Minibinder design against a putative ATP-dependent zinc protease domain

The binder covers a target surface built mostly from β-strands, bordered by a loop and part of a helix. Lysine and arginine side chains stand out from it, with aromatic rings among them. The target is a putative ATP-dependent zinc protease domain-containing protein from a Candidatus Saccharibacteria bacterium, and the sequence shown may be just one domain of it. The binder is a helical protein of 76 residues.

Target sequence: MNSNRLILGYTEKIKIKQIDGTKISAPLVWAKVDTGAFSGVVHAENITEVGDKLEFDLFGDESLHMSISGFKTRYVRNTHGGRKKRYLADMIFEINGQEHTTKIGLDDRNKMKFDVLLGRYFIHAEQALVDTQRNIENDVEWKEMGE

Starting binder: SVPAGYLERFENAGEDYAEVFNQFLTWLDDAYPAKEAEVQAKREDLYARLDKGEINDDELAAALRQLIVDVYAEMQ

The predicted pose of the binder on its target:
């Protein structure tokens, strides 16, 4: 029955509770639910490997600086034929009072509209339904179409 | 079981082969984390060799393909 399934809108308000088992007091943020992407990603800045640890400023906020040891690397191609290293970590999110655990990327998404994208890896693992009419007011392209 | 489709997708990915490999690694980490760690270390070495000019992009792609093949062979 659909009544027991997680329903995700165009966006959802989320709170990151833990990264690699480390608790953090992060603000509520809007996450885009992105069925066009397999992997999700969380915006971080100043991402640096220091010894065996990954250090970063969550959401680019120096007061949310973290150091974690449980991360994986991924490689993506940039637009100039080179390569970029991207990071993956286990995180716990809170959505509508419920906690969810997922693997998700850490990357510098400078100038992107949403600091968090939830991809199909998360959506499928949760067996979630996507309702594109939920939180549709956050879709500025659609709003402009109706102006 | 070991999904059959990653090798085909890798071979058909063109410039997107690295993303297919990333998805393969995510699956492998869920299913066999110790094996993923081994494959990840080999991939790190390949990219270091690419940076040094010891291999080119075509050689990298071929080596990554072989890592997928080796995992399939090992886990039958």

All structures and outcomes here come from computation, and no affinity has been measured.

At the start, the binder's helix 2 lies against target residues Phe38, Lys72, Arg74, Lys103 and Tyr121. Helix 3 follows the target strand from Lys72 to Tyr75 and reaches Arg83, while helix 4 meets Arg77. Each trial mutates the parent sequence, meaning the best design so far, and is compared with it. Mutations always refer to the binder.

Trial 1. Q23E, in helix 2, is predicted to boost binding. The original glutamine rests against the target's Phe38. Glutamate, nearly identical in shape, keeps that contact and adds a salt bridge to the target's Arg120, which probably explains the gain. Binder Thr26 also settles against Phe38, and binder Arg43 gains a hydrogen bond to target Thr73. Q23E enters the parent sequence.

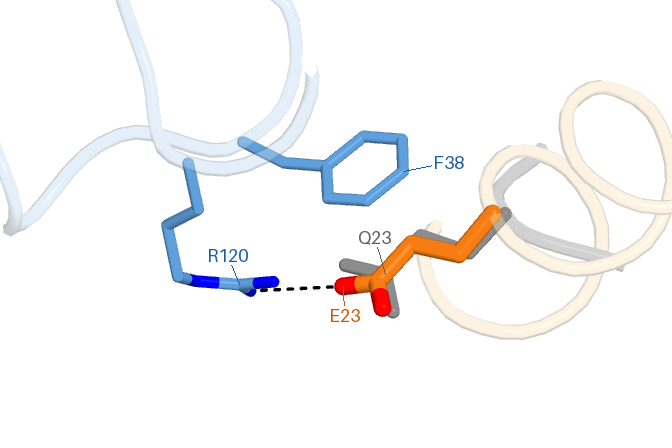
Q23E beside target Phe38 and Arg120, with the old side chain in gray, the new one in orange and the target's residues in blue. These views use one predicted model apiece and draw its polar contacts as dashes; some don't hold up in repeat predictions, and the text doesn't count them.

Trial 2. E36Y, in helix 3, leaves the ranking about where it was. Glutamate lies along the target's Lys72 and pairs with its charge. Tyrosine still lies along Lys72 but replaces the salt bridge with a hydrogen bond to target Arg74. Meanwhile, binder Asp29 stops packing against target Lys103, and binder Gln40 loses its hydrogen bond to the target backbone at Thr73. Gains and losses seem to cancel, and the parent sequence is unchanged.

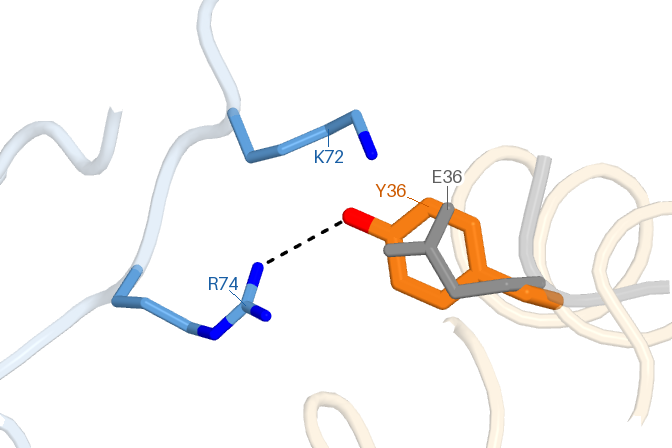
E36Y with target Lys72 and Arg74.

Trial 3. N22T and D30A, both in helix 2, are together predicted to be very damaging. In the parent sequence, Asn22 leans on the target's Arg74 and hydrogen-bonds to the backbone of Tyr75. Asp30 forms a salt bridge with target Lys103 and both touches and hydrogen-bonds to Tyr121. Threonine has less reach than asparagine, and alanine has no polar group, so either could be responsible. The variant has no reliable modelled placement on the target, and neither mutation is kept.

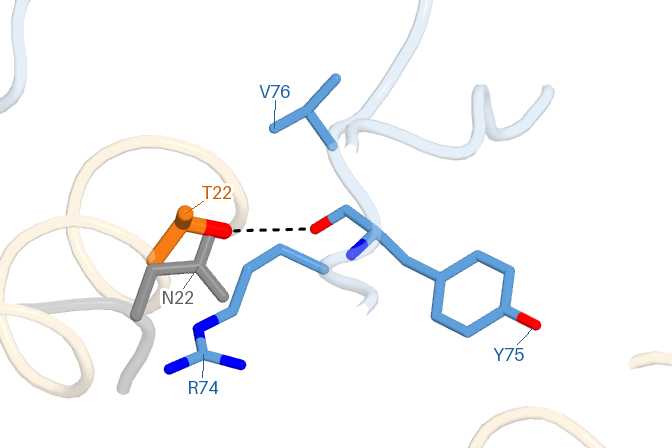
N22T with target Arg74, Tyr75 and Val76.

Trial 4. D29Q, in helix 2, is predicted to be tolerated, with no clear change in rank. Aspartate makes salt bridges to the target's Lys72 and Lys103, whereas glutamine simply rests against both. The charge therefore appears dispensable when a polar, flexible side chain takes its place. The parent sequence retains Asp29.

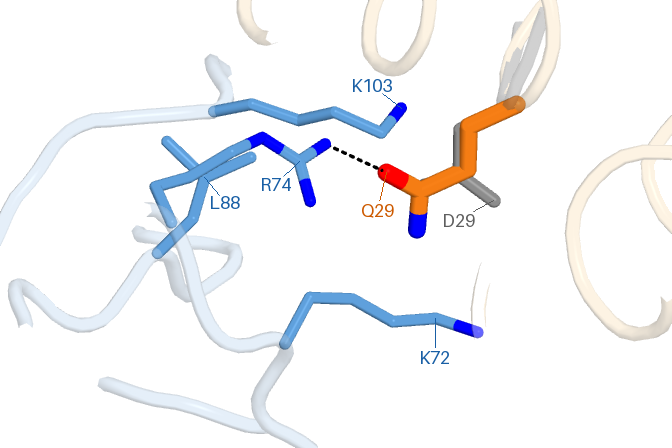
D29Q among target Lys72, Arg74, Leu88 and Lys103.

Trial 5. E23L, in helix 2, is expected to hurt binding. Leucine preserves the contact with the target's Phe38 but cannot form glutamate's salt bridge to Arg120, and binder Thr26 loses touch with Phe38. A hydrophobic partner for the ring apparently does not repay the lost charge pairing. Glu23 stays.

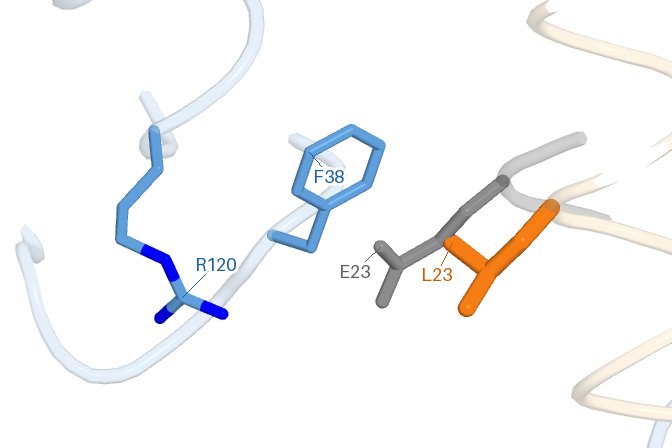
E23L with target Phe38 and Arg120.

Trial 6. A18E, in helix 2, ranks better than the parent sequence. Alanine only grazes the target's Tyr75, while the longer glutamate reaches Arg77 and Arg83 and forms salt bridges with them. The binder's other contacts with Arg83 rearrange: Tyr17 gains a hydrogen bond, and Asp57 gains a salt bridge as Asp51 loses one. Placing an acid between these arginines is the likely benefit, and A18E is carried forward.

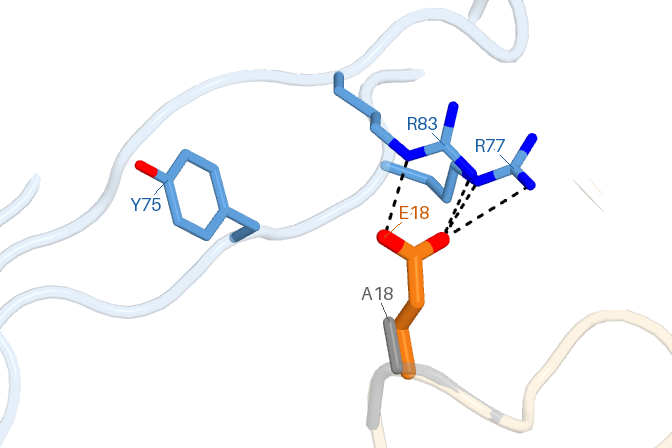
A18E with target Tyr75, Arg77 and Arg83.

Trial 7. P3V in helix 1 and E36Y in helix 3 are jointly predicted to be advantageous. Neither proline nor valine at position 3 makes lasting contact with the target. Tyr36 again trades the salt bridge with target Lys72 for packing against it and a hydrogen bond to Arg74, and binder Asp29 again stops packing against Lys103. E36Y alone was neutral in an earlier parent sequence and P3V has not been tried alone, so the contacts do not settle where the gain comes from. Both mutations are kept.

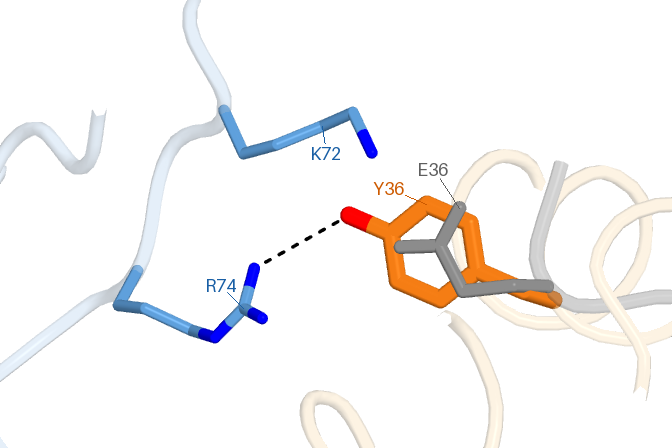
E36Y with target Lys72 and Arg74.

Trial 8. E18R, in helix 2, is predicted to diminish binding sharply. The salt bridges to the target's Arg77 and Arg83 disappear, and the new arginine merely brushes Tyr75, Val76, Arg77 and Gly81. Binder Tyr17, Leu50 and Asp57 all let go of Arg83, although Asp51 regains it. A positive charge is probably repelled by the same arginines that attract glutamate. Glu18 remains.

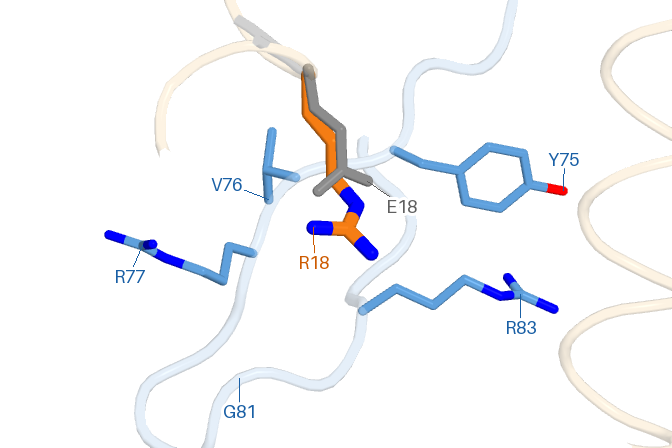
E18R with target Tyr75, Val76, Arg77, Gly81 and Arg83.

Trial 9. E44F, in helix 3, ranks worse. Glutamate hydrogen-bonds to the target's Thr73 and Tyr75 and lies against the tyrosine ring. Phenylalanine touches both residues but has no side-chain group to bond with their hydroxyls, which suggests that bulk alone is a poor substitute here. The parent sequence keeps Glu44.

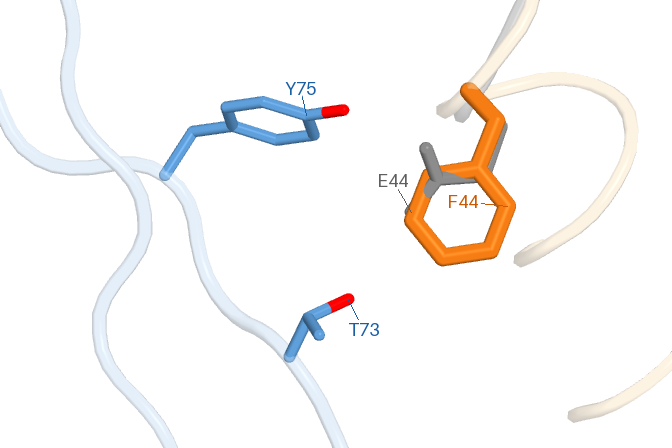
E44F with target Thr73 and Tyr75.

Trial 10. R43Q, in helix 3, is predicted to be harmless but brings no gain. Arginine hydrogen-bonds to the side chain and backbone of the target's Thr73 and rests on Tyr75, yet it also sits close to the like charge of Arg74. Glutamine keeps only the Tyr75 contact. Relief from repulsion may offset the lost hydrogen bonds. The mutation is not adopted.

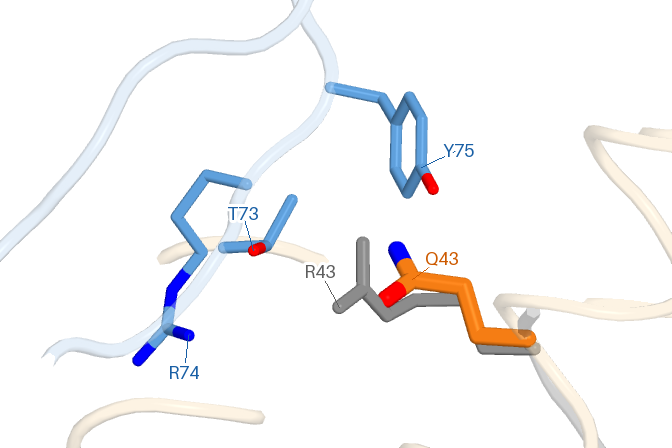
R43Q with target Thr73, Arg74 and Tyr75.

Trial 11. L50S, in helix 3, is predicted to be harmful. Leucine lies against the target's Arg83, and serine offers it a hydrogen bond instead. Binder Asp51 gains a salt bridge to Arg83, but Glu18 loses its own and Tyr17 loses its hydrogen bond. Leucine may hold the long arginine side chain where those partners can reach it. Leu50 is retained.

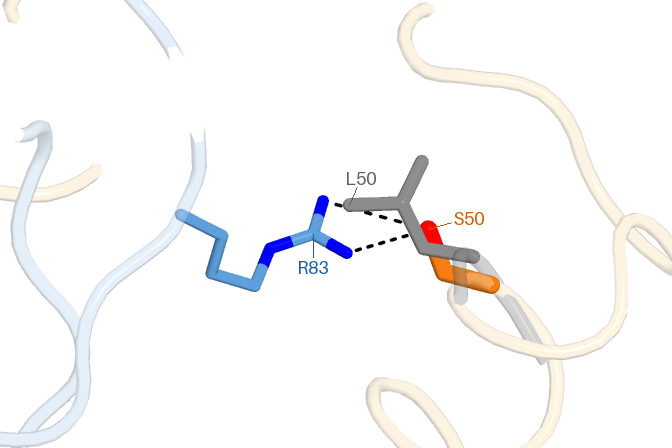
L50S with target Arg83.

Trial 12. D29I, in helix 2, ranks far worse. Isoleucine cannot make aspartate's salt bridges to the target's Lys72 and Lys103, and the variant yields no dependable model of the complex. Since glutamine was tolerated, loss of charge is unlikely to be the whole reason. A nonpolar, β-branched side chain may fit badly between the lysines. Asp29 stays.

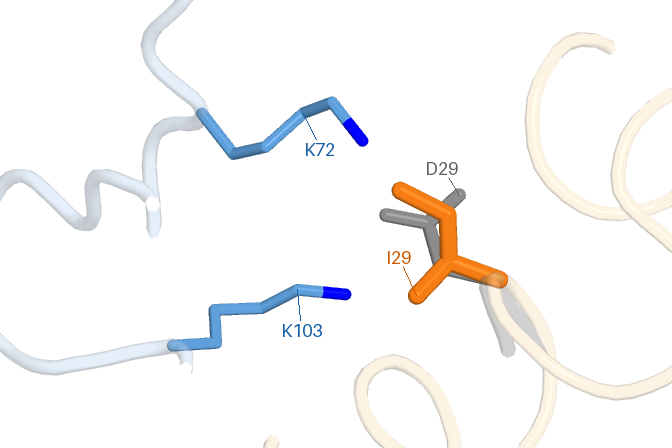
D29I laid onto the earlier design's pose, with target Lys72 and Lys103.

Trial 13. E23Q restores the starting residue in helix 2 and is expected to hurt binding. Glutamine still touches the target's Phe38, but the Arg120 salt bridge is gone. Binder Thr26 and Asp30 also stop packing against Phe38 and Tyr121, respectively. Binder Arg9 no longer sits near the like charge of Arg120, which apparently does not compensate. With trials 1 and 5, this points to the negative charge as what matters, and Glu23 is kept.

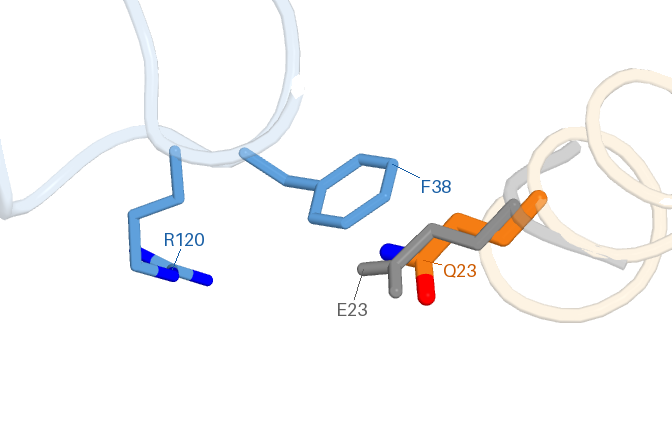
E23Q with target Phe38 and Arg120.

Trial 14. L25G, in helix 2, is predicted to be highly damaging. Leucine lies along the target's Arg74, while glycine makes no persistent contact. Binder Glu44 also loses its hold on target Tyr75, and new packing of binder Glu18 against Arg83 does not make up the difference. Glycine both leaves a gap and tends to destabilize helices, and either effect could contribute. Leu25 remains.

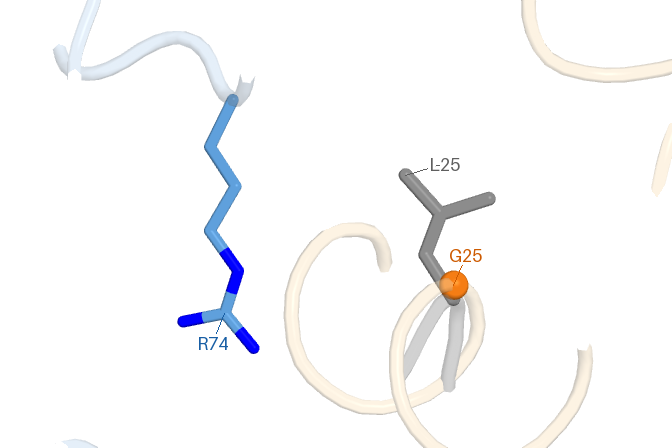
L25G with target Arg74.

Trial 15. E23F in helix 2 and E44I in helix 3 together rank far worse. The pair removes the acid that pairs with the target's Arg120 and the one that hydrogen-bonds to Thr73 and Tyr75. No trustworthy binding arrangement emerges, so the new contacts are unknown. Hydrophobic replacements have already fared poorly at each position, but the loss cannot be divided between these mutations. Both are dropped.

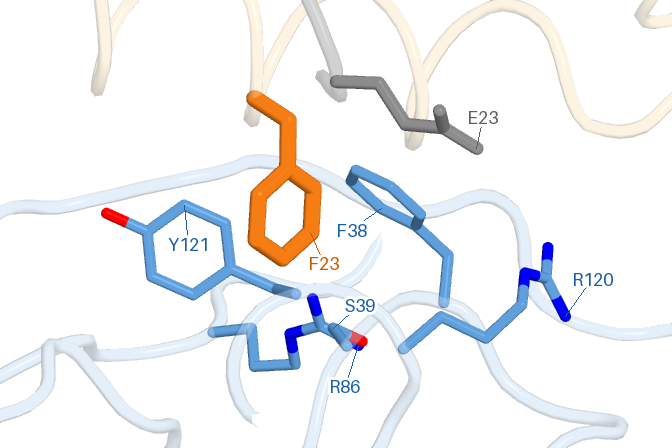
E23F with target Phe38, Ser39, Arg86, Arg120 and Tyr121.

Trial 16. E44R, in helix 3, is predicted to diminish binding greatly. Glutamate's hydrogen bonds to the target's Thr73 and Tyr75 are lost, and arginine only skims Tyr75. Phenylalanine lost the same bonds at a smaller cost, so the extra penalty may come from poorer packing and from adding positive charge near a basic surface. Glu44 stays.

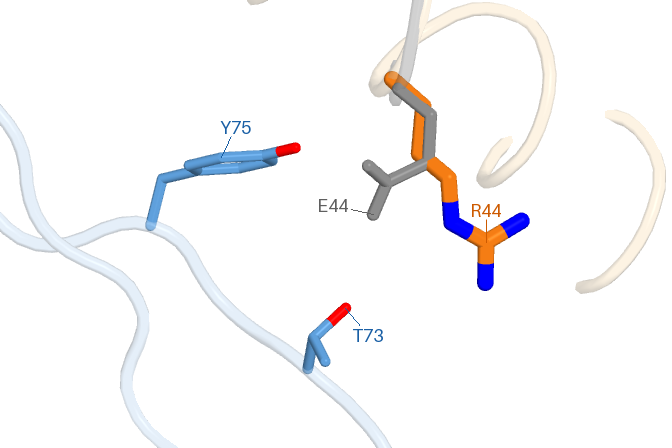
E44R with target Thr73 and Tyr75.

Trial 17. D30S, in helix 2, is expected to hurt binding badly. Aspartate joins the target's Lys103 through a salt bridge and Tyr121 through a hydrogen bond and packing. Serine, shorter and uncharged, maintains none of these, so a small polar group seems insufficient. This makes D30A a plausible contributor in trial 3, without clearing N22T. Asp30 is retained.

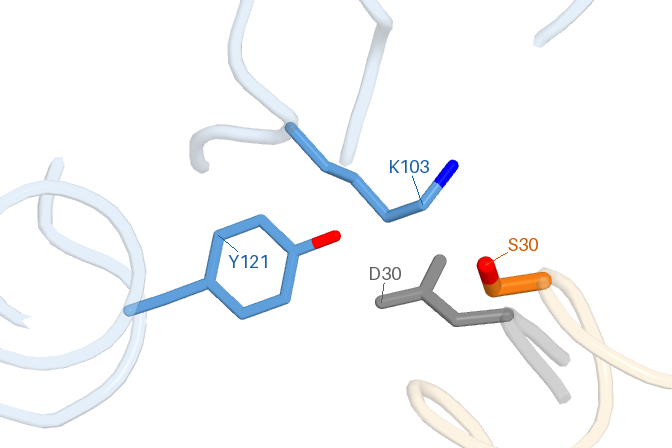
D30S with target Lys103 and Tyr121.

Trial 18. R43Y, in helix 3, is predicted to be helpful. Tyrosine gives up arginine's hydrogen bonds to the target's Thr73 and removes the like charge beside Arg74. It packs against Arg74 and Tyr75 and hydrogen-bonds to the backbone of Tyr75. Binder Gln40 gains a hydrogen bond to Arg74, while Glu44 loses its contacts with Thr73 and Tyr75. Glutamine also removed the charge without any gain, so the ring's packing and the new bonds probably make the difference. R43Y joins the parent sequence.

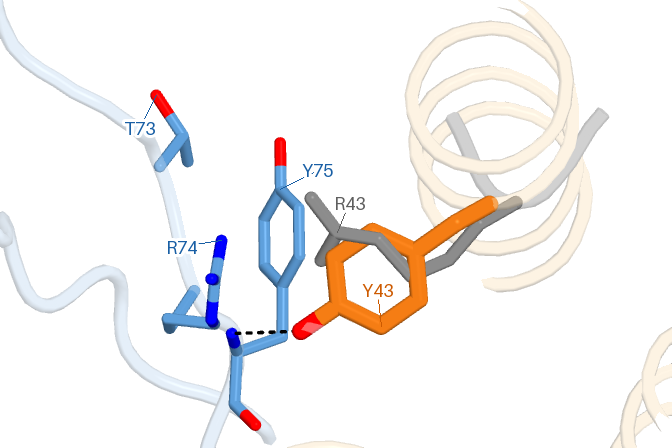
R43Y with target Thr73, Arg74 and Tyr75.

The best design overall carries P3V, A18E, Q23E, E36Y and R43Y. It ranks far better than the starting binder, and its interface is predicted with confidence.

Final binder: SVVAGYLERFENAGEDYEEVFNEFLTWLDDAYPAKYAEVQAKYEDLYARLDKGEINDDELAAALRQLIVDVYAEMQ

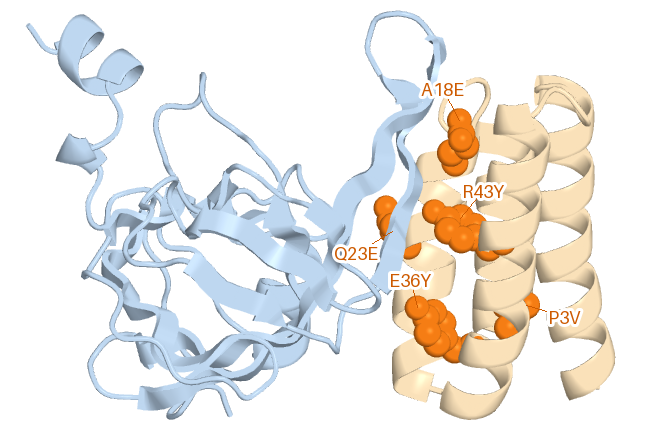
The whole final complex, with the target in pale blue, the binder in pale orange and the side chains that differ from the start as orange spheres.

The predictions favor a binder that meets this target's positive charges with well-placed acids: Glu18 for the target's Arg77 and Arg83, Glu23 for Arg120, and Asp30 for Lys103 and Tyr121. Binder position 29, beside the lysines, accepts either aspartate or glutamine.

They also favor side chains that pack along the target's arginines and Tyr75. Binder Leu25 supports Arg74, Leu50 supports Arg83, and Tyr43 covers Arg74 and Tyr75 while bonding to the strand backbone. Tyr36 suits Lys72 and Arg74, although its benefit is not established apart from Val3. Binder Asn22, Thr26, Gln40 and Tyr47 also contribute contacts, but none was mutated alone. Glutamate is the preferred residue among those tried at position 44, though all were tried before Tyr43 arrived and its contacts lapsed.

The changes to avoid, by these predictions, are arginine at binder position 18 or 44, hydrophobic replacements for the acids at 23, 29 and 44, loss of the charge at 23, and very small side chains at 25, 30 and 50.